# Designing a minibinder against a bacterial nucleotidyltransferase domain-containing protein

The target was a nucleotidyltransferase domain-containing protein from bacteria.

Target sequence: MAHGIQPGDIRYIINTLAKFPEVEKASIFGSRALGNFKKGSDIDLALHGDKVNFTTIAHVKDLLQEDSPMPYLFDVVDYTHCQSEELKNHIDQFGQTIYTK

Starting binder sequence: RLRERYEMAERALERAERSPDRPGRRKARRTFERTAEILEDLEEATRRGDPAEAERLGRRARRALEFLERLVRRLLR

Structure prediction before any mutation:
Amino acid sequence: MAHGIQPGDIRYIINTLAKFPEVEKASIFGSRALGNFKKGSDIDLALHGDKVNFTTIAHVKDLLQEDSPMPYLFDVVDYTHCQSEELKNHIDQFGQTIYTK
Amino acid sequence: RLRERYEMAERALERAERSPDRPGRRKARRTFERTAEILEDLEEATRRGDPAEAERLGRRARRALEFLERLVRRLLR
């Protein structure tokens, strides 16, 4: 997969997501999924699950961005309840799944 | 202004790095390096006269710098 995230960082992300039973699946999207990322690019992370809510999103972002050894800024979105068809279509077409419950 | 804040954060990070064995030091250094790349991209977009890209990069740079400043403050406590 050509998202440019180190395998150890991917494992950290997966281990963090596993703490949230409401998260059924997670995907990398945006520039990293398209392969046109730079070193400074954010990590765009879509969470899937009927029980995913604003608190889930905020907590996952905090654990990955603030309370982790990783240097990335994260944009974490709720795919399941997202109102943007354009964003959902982008994730459907180009998203790279990194975690399934 | 972003460049000036970045340079202040750089000096603070260098001070923090003289102290041994602080959690988050490597994270702050990696974040500093990523912030530098965003600022370079912003300066290039500005030189090109690309105002939409410069505005987008400015927002990203501000977020990255706020994050870096927060990390450095934690190291200096």

All structures and binding outcomes here were predicted by computation, and none was measured in an experiment.

## 1. R63L

The R63L mutant was predicted to bind far worse than the starting design. R63, on the binder's third helix, had formed a salt bridge with D42 in a target loop. With leucine there, the binder could not be placed reliably on the target. Leucine offers a carboxylate neither charge nor hydrogen bonds, so the lost pairing was a likely cause.

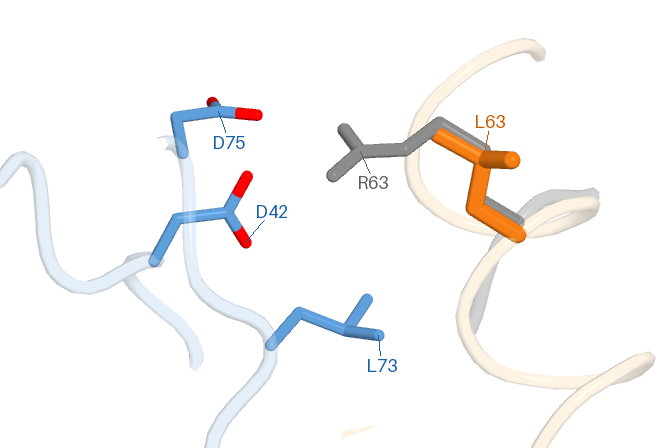
R63L laid onto the earlier design's pose, with the old side chain in gray, the new one in orange and target D42, L73 and D75 in blue. Throughout, dashed lines are the polar contacts of just the one model drawn; the discussion ignores those that don't recur across predictions.

## 2. K27R

Predicted binding was worse with K27R, and the starting design remained the running best. From the binder's second helix, K27 had donated hydrogen bonds to the backbone of target Q65, E66, S68 and M70, where a helix gives way to a loop, and had lain against P69 and M70. The arginine mutant had no dependable binding mode despite keeping the charge. Its broad, flat guanidinium group may have fitted poorly among carbonyls that could surround lysine's compact ammonium group.

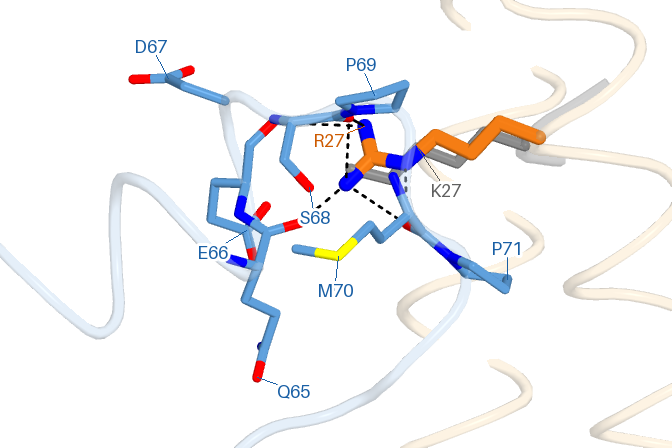
K27R beside the target stretch from Q65 to P71.

## 3. R63K

R63K was predicted to bind about as well as the running best and was not kept. The binder's new lysine preserved the salt bridge with target D42 and also rested against target L73. Taken with the leucine result, this suggested that position 63 needed a positive charge on a long side chain but was tolerant of its exact shape.

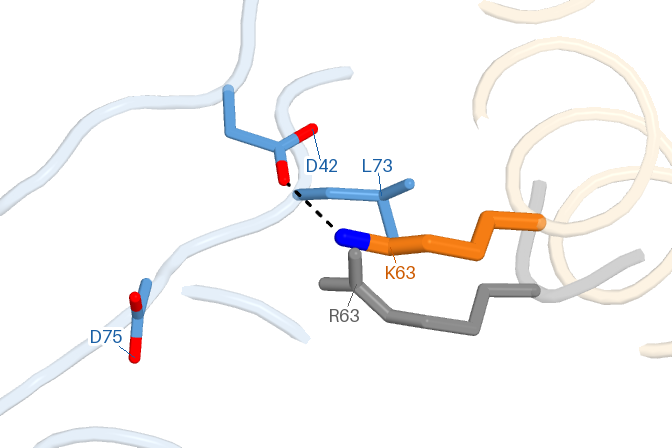
R63K with target D42, L73 and D75.

## 4. R30E

Reversing a charge on the second helix with R30E made little difference to predicted binding, and the running best stood. The salt bridge from binder R30 to target D9 disappeared, but glutamate still leaned on target P71. Elsewhere, binder D41 came against target K38. The D9 pairing thus seemed dispensable, although the new contact may have offset some of its loss.

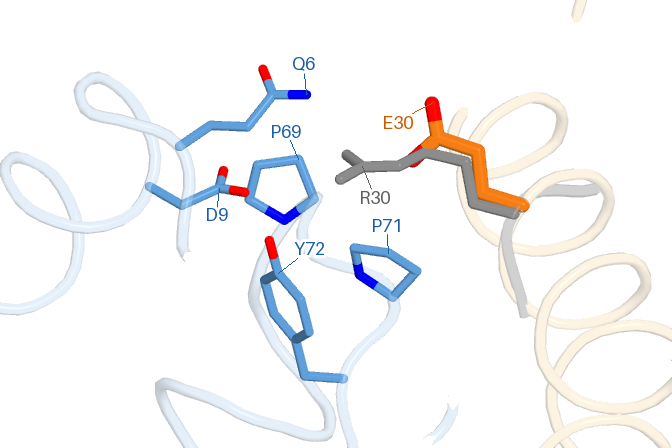
R30E with target Q6, D9, P69, P71 and Y72.

## 5. L57D

The L57D mutant was predicted to bind better and became the running best. On the binder's third helix, L57 had made no lasting contact with the target, whereas aspartate formed a salt bridge with K38 in a target loop. Binder D41 also settled against that lysine, while binder K27 lost its hydrogen bond to the backbone of target E66. The gain plausibly came from turning an unused hydrophobic side chain into a partner for a nearby positive charge.

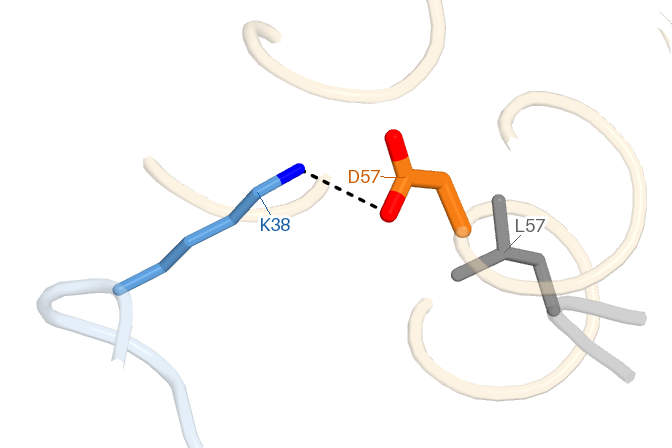
L57D with target K38.

## 6. R34K and F67P

Together, R34K and F67P were predicted to bind far worse than the running best, and both were dropped. R34, on the binder's second helix, had hydrogen-bonded to the backbone of target G40 and P71, lain against G40 and Y72, and paired with D42. F67, on the third helix, had covered target Q65 and L73. No trustworthy complex emerged for the mutant. Lysine has fewer ways to donate hydrogen bonds than arginine, and proline both removes the aromatic ring and tends to disrupt a helix. Either substitution could have been responsible.

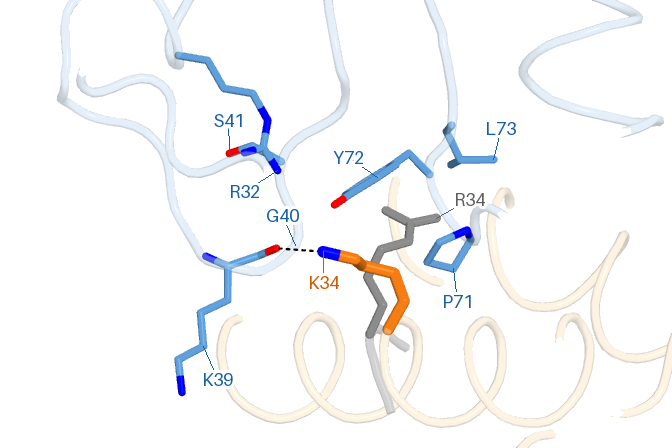
R34K with target R32, K39, G40, S41, P71, Y72 and L73.

## 7. K27G and D57V

The mutant combining K27G and D57V was predicted to bind much worse, so the running best was unchanged. Glycine removed the binder side chain that had hydrogen-bonded to the backbone of target Q65, S68 and M70, while valine could not maintain the salt bridge with target K38. The binder's position became uncertain. The starting design had docked without an acid at position 57, which pointed toward K27G as the larger problem, though the effects were not separated.

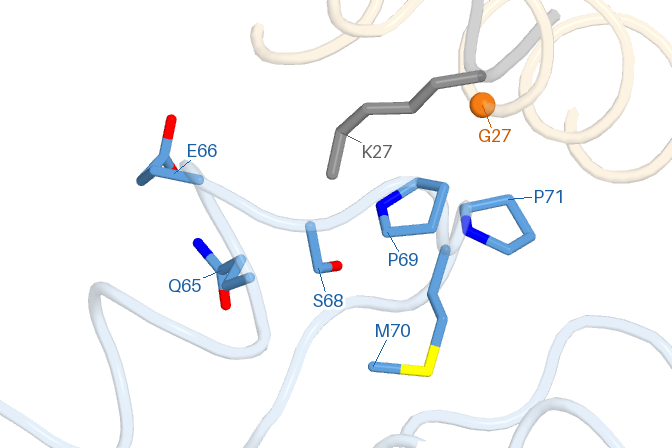
K27G laid onto the earlier design's pose, with target Q65, E66 and S68 through P71.

## 8. A64N

A64N improved predicted binding and joined L57D in the running best. Alanine, on the binder's third helix, had only grazed L73 on a target strand, and the larger asparagine made fuller contact with it. Filling that space was a reasonable explanation, and an uncharged amide may also have suited the neighboring polar loop.

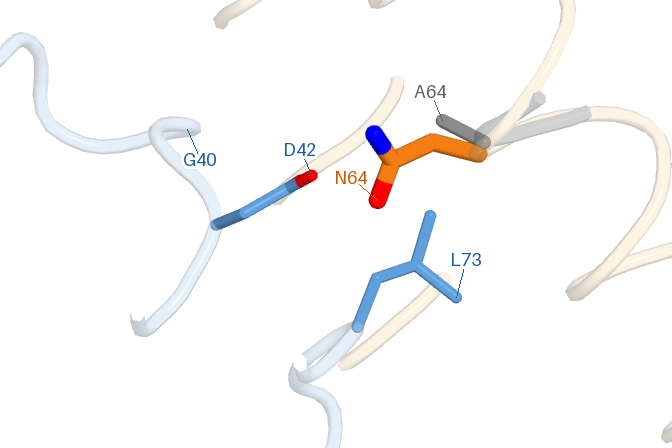
A64N with target G40, D42 and L73.

## 9. K27E

With K27E, the binder was predicted to bind far worse than the running best, and the substitution was discarded. Lysine had hydrogen-bonded to the backbone of target Q65, S68 and M70 and rested on P69 and M70. The glutamate mutant gave no convincing arrangement on the target. A carboxylate cannot donate those bonds, and it was probably repelled by the partially negative carbonyl oxygens.

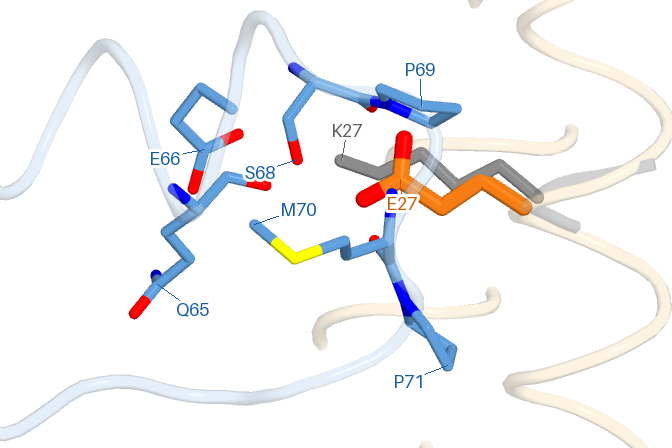
K27E laid onto the earlier design's pose, with target Q65, E66 and S68 through P71.

## 10. F67I

A large drop in predicted binding followed F67I, which was not carried forward. The binder's phenylalanine had lain across target Q65 and L73, but isoleucine only brushed E66 and L73, and binder R74 lost its salt bridge with target E66. New contacts did not compensate: binder E40 and R60 paired with target K39 and D42, respectively, and binder D41 hydrogen-bonded to the backbone of target G40. Hydrophobicity alone was apparently insufficient, and the ring's reach and flat face probably mattered.

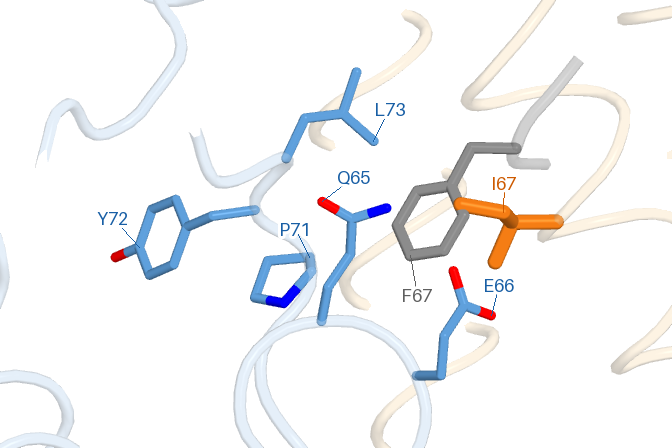
F67I with target Q65, E66, P71, Y72 and L73.

## 11. K27M

K27M, too, was predicted to bind far worse, leaving the running best in place. The binder adopted a different pose, with methionine against target K61 and D62, away from the Q65 to M70 backbone that lysine had held. Methionine resembles lysine in length and flexibility but lacks its charged, hydrogen-bonding tip. Alongside the arginine, glycine and glutamate mutants, this suggested that the site required both the charge and the shape of lysine.

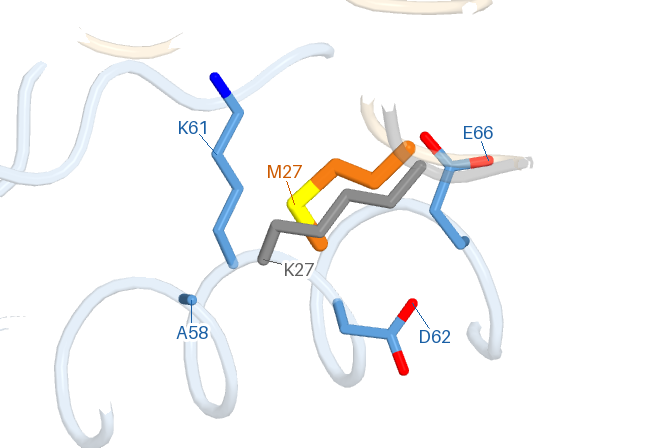
K27M with the old binder laid onto the new pose, showing target A58, K61, D62 and E66.

## 12. P23E and R60I

The mutant carrying P23E and R60I was predicted to bind better, and both substitutions entered the running best. On the binder's second helix, P23 had made no persistent target contact, and glutamate only skimmed target P69. On the third helix, R60 had placed a positive charge near target K38, whereas isoleucine nestled against K38 and G40.

Elsewhere, binder K27 regained its hydrogen bond to the backbone of target E66, binder E37 paired with target K39, and binder I38 met target K38. Binder R34 lost its contacts with target G40 and S41. Relief of charge repulsion at position 60 and better helix formation without proline were both plausible, but neither substitution was tested alone.

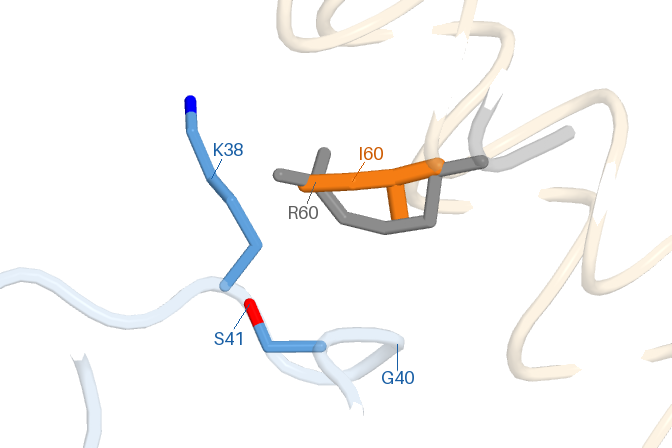
R60I with target K38, G40 and S41.

## 13. E23Q and I60A

Predicted binding stayed about level with E23Q and I60A, and neither was adopted. Binder Q23 lay against target S68 and P69, more closely than glutamate had, while A60 gave up isoleucine's contacts with target K38 and G40. Binder E53 reached target K38, but binder K27 lost contact with target E66 and its packing on M70, and the bridge between binder E37 and target K39 broke. Gains and losses may have canceled. Alternatively, removing proline and arginine may have mattered more than what replaced them.

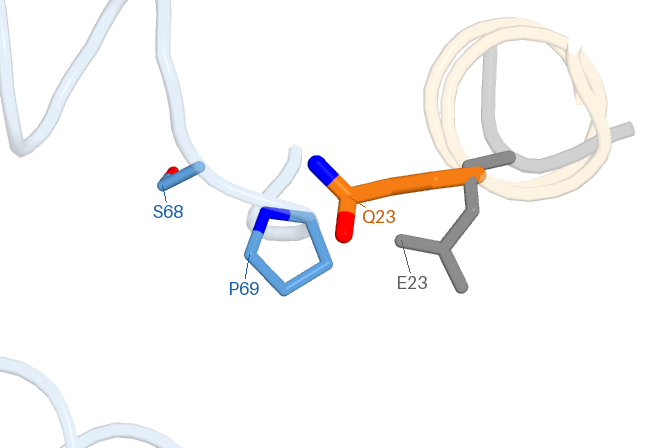
E23Q with target S68 and P69.

## 14. T31V

The T31V mutant was predicted to bind better and took over as the running best. Threonine, on the binder's second helix, had made only glancing contact with target P71, while valine sat against it. The side chains are almost the same shape, but valine has a methyl group in place of the hydroxyl, which probably made it a better match for the nonpolar proline ring.

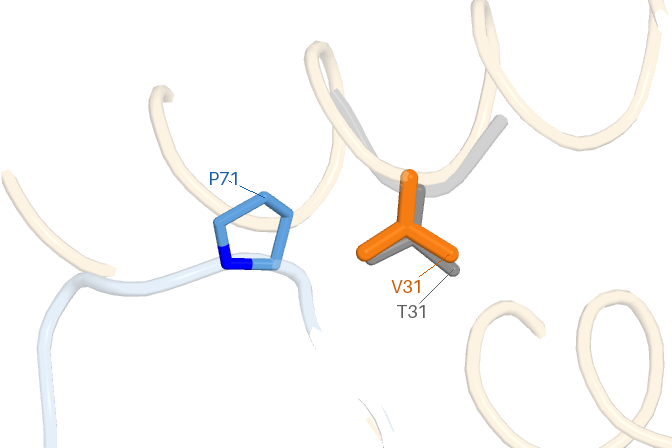
T31V with target P71.

## 15. D57Q

D57Q was predicted to bind worse, so the running best kept its aspartate. The salt bridge with target K38 gave way to a marginal contact from glutamine. Binder D41 also lost its bridge to that lysine, and binder I38 no longer rested on it, although binder R63 gained contact with target L73. Since aspartate outperformed both leucine and glutamine, its negative charge seemed to be what counted, perhaps by holding target K38 within reach of other binder residues.

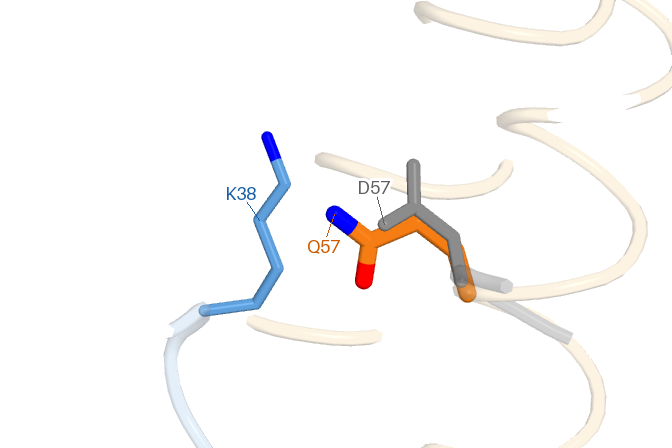
D57Q with target K38.

## 16. I38L

The I38L mutant was predicted to bind much like the running best and did not replace it. On the binder's second helix, isoleucine had contacted target K38 and G40, while leucine contacted only K38. Binder R56 also drew away from target K38, losing both packing and an encounter between like charges. Either branched hydrophobic residue appeared adequate against the lysine's hydrocarbon stem.

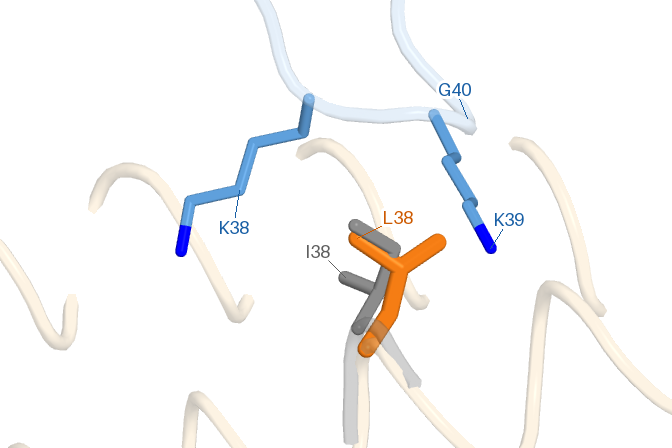
I38L with target K38, K39 and G40.

## What the predictions favor for this target

The best design overall carried P23E, T31V, L57D, R60I and A64N. It was predicted to bind far better than the starting design, with a confidently modelled interface.

Final binder sequence: RLRERYEMAERALERAERSPDREGRRKARRVFERTAEILEDLEEATRRGDPAEAERDGRIARRNLEFLERLVRRLLR

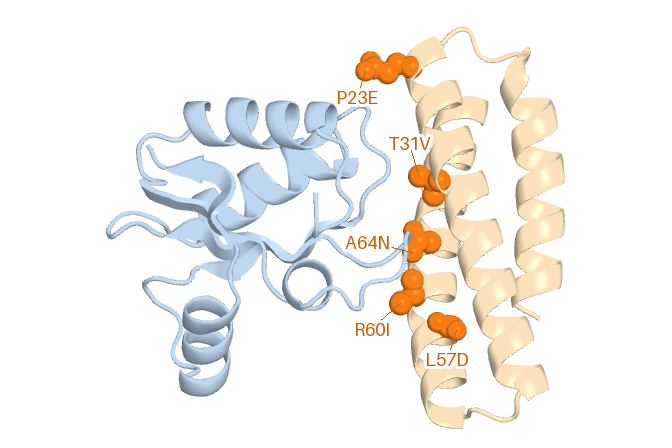
The final complex, with the target in pale blue, the binder in pale orange and side chains that differ from the start as orange spheres.

The predictions favored keeping lysine at binder position 27 for the target backbone around Q65 to M70, a positive residue at 63 for target D42, and phenylalanine at 67 over target Q65 and L73. Binder R34, against target K39, P71 and Y72, was prudent to retain, though it was never changed alone. Binder R70 and R74 paired with target E66 but were untested.

Around target K38, the predictions favored acidic and nonpolar neighbors. Binder D57 supplied a negative charge, joined in the final model by D41 and E53, while isoleucine or leucine at 38 provided packing. Position 60 accommodated isoleucine or alanine, each tested with another substitution. Close fit was also favored: valine at binder position 31 against target P71, and asparagine at 64, which in the final model hydrogen-bonded to the backbone of target G40. Binder positions 23 and 30 seemed more permissive.

The changes to avoid, according to these predictions, were replacing binder K27, even with arginine, removing the charge at 57 or 63, and exchanging the ring at 67 for a smaller aliphatic side chain.